# Substitutions in a minibinder against a Streptomyces I36 protein

The target is a Streptomyces protein of peptidase inhibitor family I36, possibly just one domain of it. The binder is a helical protein of 65 residues.

Target sequence: MSILKRYASLAATALALLTVGLAGPASADTAQTSAAFDRQARAAGLSRDEADALQAKVDRYLSRQDGRQVSANEIVLADGAKLTVTVPGERYVREMSTSAAGRAAAQWECDYTYFCMFRQTLGMGDRLALYHCQDHALQNWAGEGSYYNNQTPGTRAVFKNQNRNVIHTTLGAPFSVASYDWTPVWFVRPC

Starting binder: MEMTIEEYQARLEKVQYYVEKTGDLEAALAALRKIERRAEAAGEKNRGMLFIVRMFIANYERQLQ

The target's site combines strand residues Y148, F175, S176 and V177 with loop residues including Q107, W108, L122, R156, L171, G172 and P174.

Every structure here, and every gain or loss, is calculated rather than measured. Each step modifies the reference, the best design so far, which is initially the starting binder.

## Step 1: F51→S/I52→K

What happens to predicted affinity when F51→S/I52→K is introduced into the binder? It falls. Two hydrophobic residues on helix 3 become polar, but neither the start nor the variant has a reliable placement on the target, so contacts cannot explain the drop.

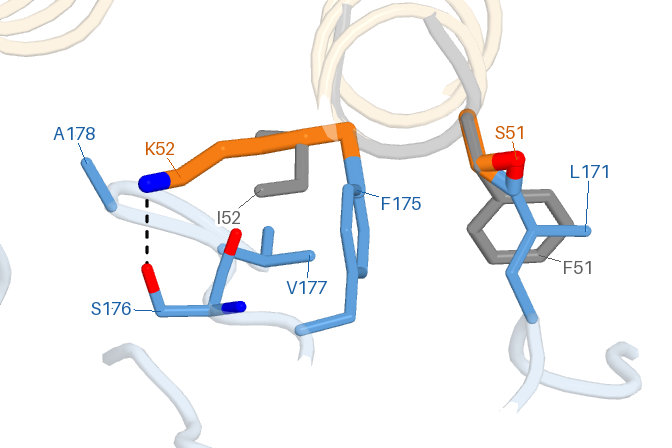
F51→S/I52→K near target F175, S176 and V177, with the old binder laid onto the new pose, old side chains gray, new ones orange and target residues blue. Throughout, dashed lines are the polar contacts of just the one model drawn; the text follows the consensus of the predictions, so the two can differ.

## Step 2: G48→A/F56→H

How does G48→A/F56→H affect the computed favourability of binding? It goes up sharply, and a defined pose appears. On helix 3, A48 rests against target L122, while H56 lies against target F175 and hydrogen-bonds to S176. Alanine may steady the helix, and histidine offers a ring with polar atoms that phenylalanine lacks. Their shares of the gain cannot be separated, and both enter the reference.

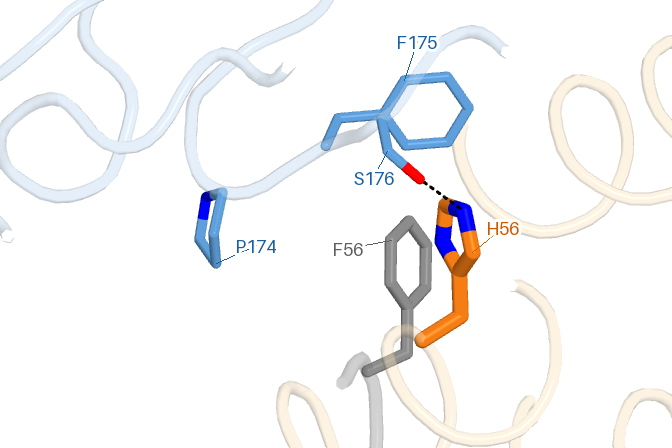
F56→H beside target P174, F175 and S176.

## Step 3: I5→V

Is I5→V expected to strengthen, weaken or preserve binding? It weakens it greatly, by this estimate. On helix 1, I5 touches target L122 and A178, whereas valine reaches only L122. Binder L12 gains contact with target F175, but that apparently does not make up for the shorter side chain.

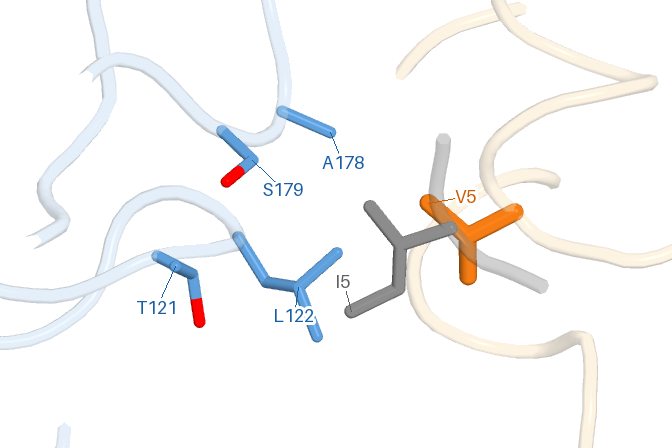
I5→V beside target L122 and A178.

## Step 4: I5→V/Q16→E

Is I5→V/Q16→E bad news for predicted binding? Yes, very, and the pose becomes uncertain. In the reference, Q16 on helix 1 lies against target L171 and F175 and hydrogen-bonds to the G172 backbone. Glutamate adds charge and cannot donate that kind of bond. Since I5→V alone retains a pose, Q16→E probably adds damage of its own.

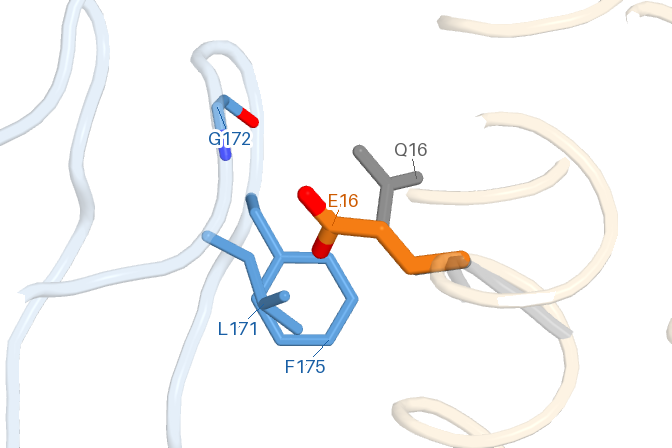
Q16→E near target L171, G172 and F175, with the variant laid onto the earlier design's pose.

## Step 5: A48→I

Is the A48→I variant predicted to bind worse than the reference? Yes, much worse. Isoleucine meets target L122 just as alanine does and gains no new partner. The likely problem is too much bulk for a close approach.

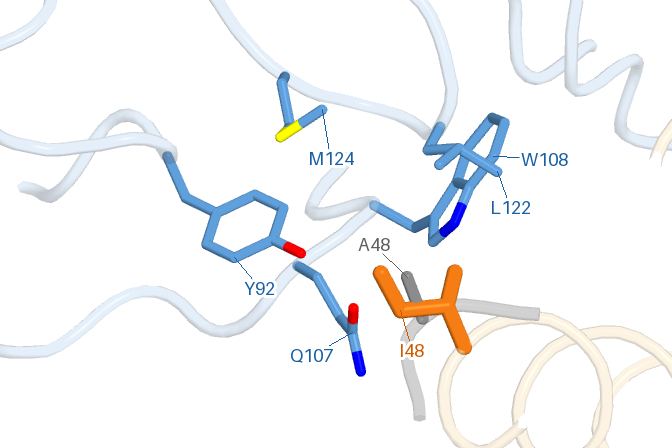
A48→I near target Q107, W108 and L122.

## Step 6: E20→L/M55→F

What happens to modelled affinity with E20→L/M55→F? It falls steeply, leaving no dependable pose. Binder E20, on helix 1, forms a salt bridge with target R156 and a hydrogen bond to the G172 backbone, and leucine's side chain can make neither. On helix 3, flexible M55 fits against target W108 and Y148, where a rigid ring may sit poorly. Either substitution could be responsible.

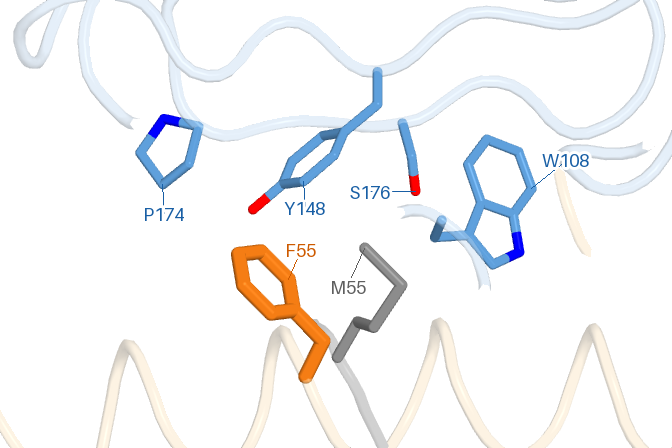
M55→F near target W108 and Y148.

## Step 7: I5→K/E20→F

How does the predicted favourability of binding respond to I5→K/E20→F? It goes far down. K5 keeps target L122 but loses A178, and F20 trades the bonds to R156 and G172 for contact with L171. The binder shifts: its Q9 moves from target V177 to A178, its Q16 bonds to S176, and its E13 leaves L171 and F175. The new contacts seem a poor exchange for the old.

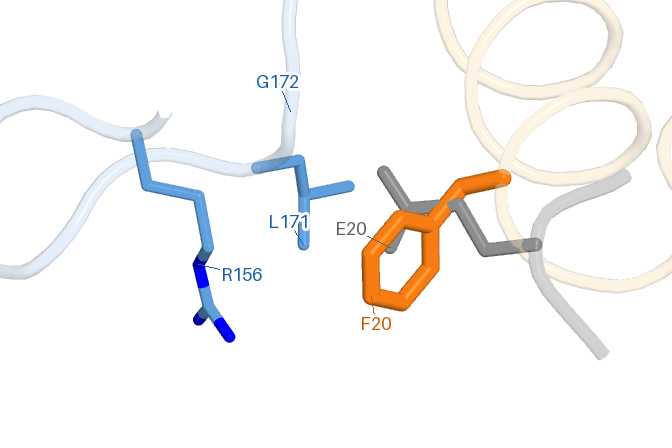
E20→F near target R156, L171 and G172.

## Step 8: A48→L

Does A48→L strengthen, weaken or preserve binding? It weakens it substantially, by the computed estimate. Leucine still touches target L122. As it branches differently from isoleucine yet also loses, size is the likelier obstacle than shape.

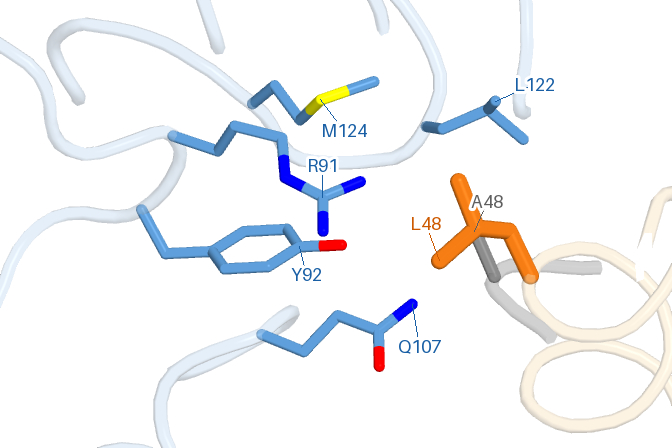
A48→L near target Q107, L122 and M124.

## Step 9: E13→M/E20→Y

Does E13→M/E20→Y spell trouble for predicted binding? Yes, serious trouble, and the binder can no longer be placed with confidence. In the reference, E13 on helix 1 leans on target L171 and F175. Methionine might seem suited to those neighbours, but Y20 gives up the charge that pairs with target R156, so methionine's own effect is unknown.

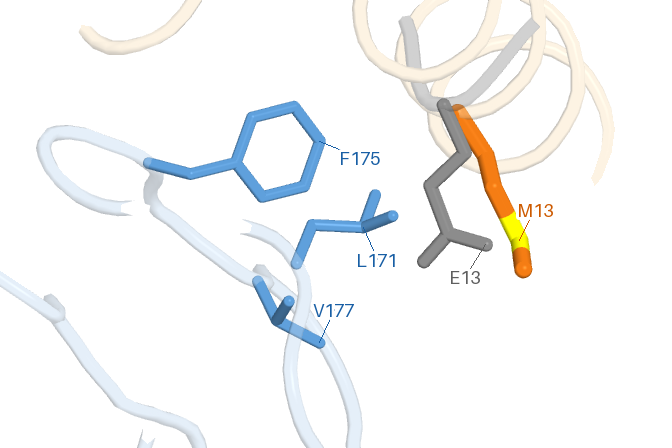
E13→M near target L171, F175 and V177, with the variant laid onto the earlier design's pose.

## Step 10: E13→Q

Is the E13→Q variant a poorer binder than the reference in the prediction? Yes, by a wide margin. Glutamine retains target L171 and F175, and binder Q63 gains contact with target P153. The contacts do not account for the loss, though the missing negative charge may matter.

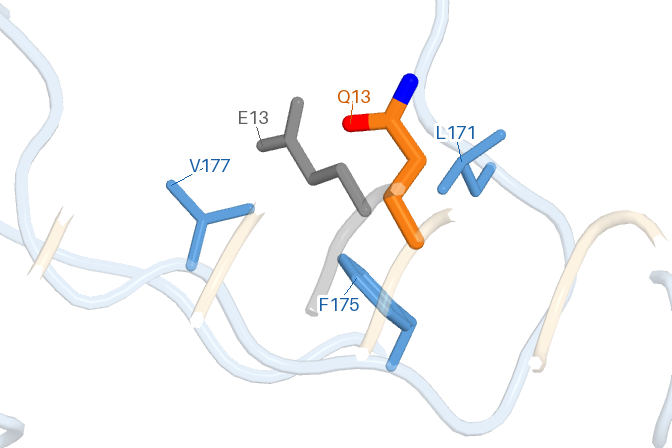
E13→Q beside target L171, F175 and V177.

## Step 11: E20→D/F51→Y

What becomes of computed affinity with E20→D/F51→Y? It falls a long way. D20 keeps the bonds to target R156 and G172. Y51, like F51, lies against target Q107 and W108, and it adds a hydrogen bond to the Q107 backbone. Binder L12, Y60 and Q63 gain contacts, but H56 loses its bond to target S176. That loss may contribute, though it cannot be traced to either substitution.

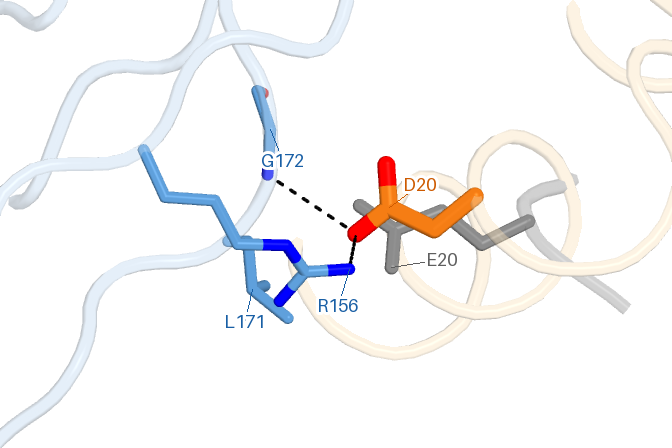
E20→D near target R156, L171 and G172.

## Step 12: L12→K

How is the modelled favourability of binding affected by L12→K? It drops sharply, and no clear pose remains. L12, on helix 1, only grazes target F175, so lost contact explains little. Leucine may instead support the binder's own hydrophobic core, where a charge would be costly.

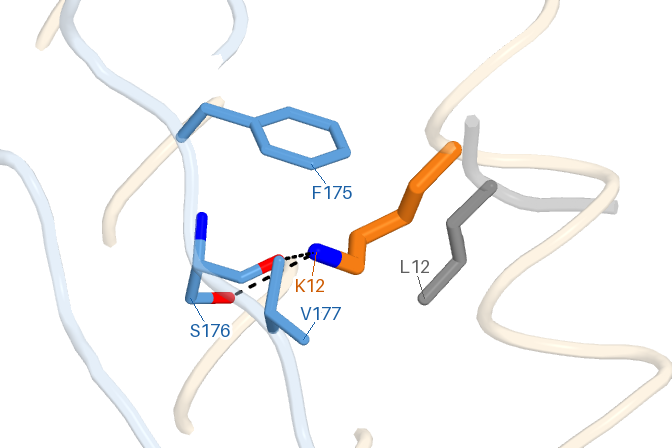
L12→K near target F175, S176 and V177.

## Step 13: A48→L/N59→L

Should A48→L/N59→L strengthen, weaken or preserve binding? The prediction is a marked weakening, with no settled pose. In the reference, A48 touches target L122, and N59 on helix 3 touches target P174. A48→L alone is costly but retains a pose, which suggests that losing the polar asparagine does further harm.

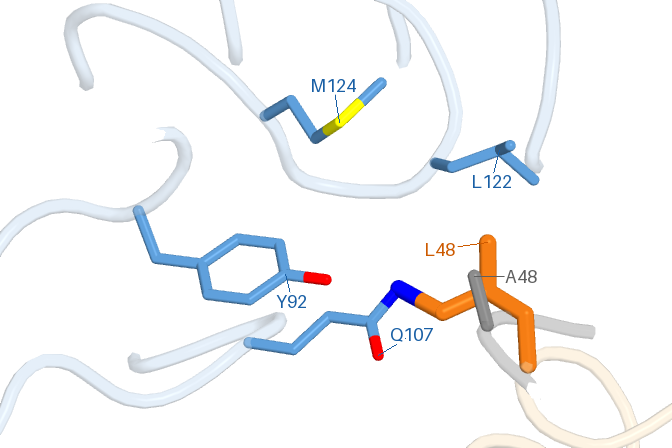
A48→L near target Q107, L122 and M124.

## Step 14: F51→K/M55→A

Is F51→K/M55→A unwelcome for predicted binding? Yes, strongly so, and the placement becomes unreliable. Binder F51 and M55 together cover target Q107, W108 and Y148. A charged lysine and a short alanine probably leave this largely aromatic patch poorly covered, though their effects cannot be told apart.

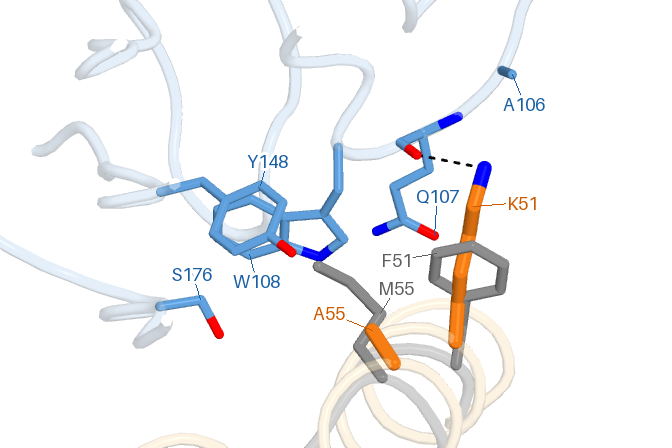
F51→K/M55→A near target Q107, W108 and Y148.

## Step 15: L12→I/E20→V

Is the L12→I/E20→V variant expected to bind worse than the reference? Yes, far worse. I12 has no lasting target contact, and V20 touches target F175 instead of bonding to R156 and G172. The binder shifts much as in step 7, with its Q16 bonding to target S176 and its Q9 leaving V177. Both variants lack E20, hinting that it holds helix 1 in position.

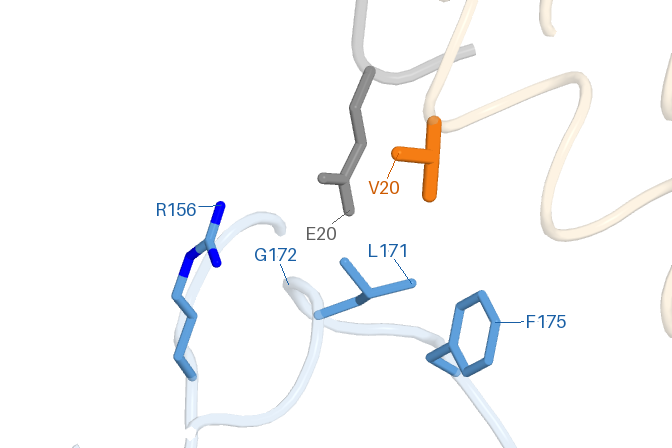
E20→V near target R156, G172 and F175.

## Step 16: F51→V

What happens to predicted affinity when F51→V is introduced? It rises greatly. Valine gives up target Q107 but keeps W108. The backbone of binder A48 now hydrogen-bonds to W108, and binder I52 gains contact with target Y148 and S176, although binder E13 leaves L171. A smaller hydrophobic side chain plausibly lets helix 3 settle closer. This variant becomes the reference.

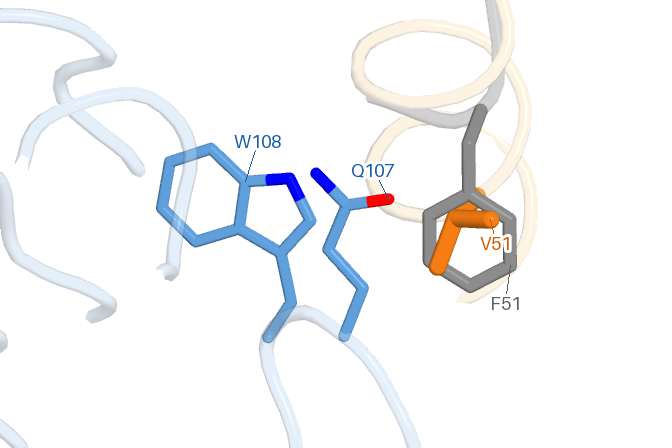
F51→V beside target Q107 and W108.

## The resulting design

The best design overall carries G48→A/F51→V/F56→H. It is predicted to bind far better than the start, through a confidently modelled interface.

Final sequence: MEMTIEEYQARLEKVQYYVEKTGDLEAALAALRKIERRAEAAGEKNRAMLVIVRMHIANYERQLQ

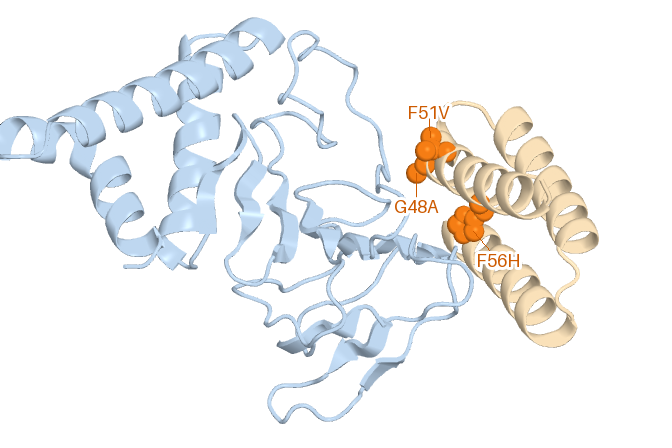
The whole final complex, with the target pale blue, the binder pale orange and side chains that differ from the start as orange spheres.

## What this target wants from a binder

On binder helix 3, the predictions favor small side chains near target L122 and W108: alanine at 48 rather than leucine or isoleucine, and valine at 51 rather than phenylalanine. Hydrophobic I52 and M55 cover target W108 and Y148. H56 nestles among target Y148, P174 and F175 and bonds to the S176 backbone, while polar N59 bonds to target N150.

On binder helix 1, they favor isoleucine at 5 against target L122, leucine at 12, and glutamate at 13 beside target F175. Q9 bonds to the target backbone at S176 and A178, Q16 and E20 bond to it at G172, and E20 pairs with target R156. The evidence for 16, 20, 52, 55, 56 and 59 comes only from paired substitutions and is less certain.

The predictions argue against bulk at 48, a shorter side chain at 5, lysine at 12 and glutamine at 13, and more tentatively against losing the acid at 20. Extra contacts alone are no guarantee, since several variants gain some and still fare much worse.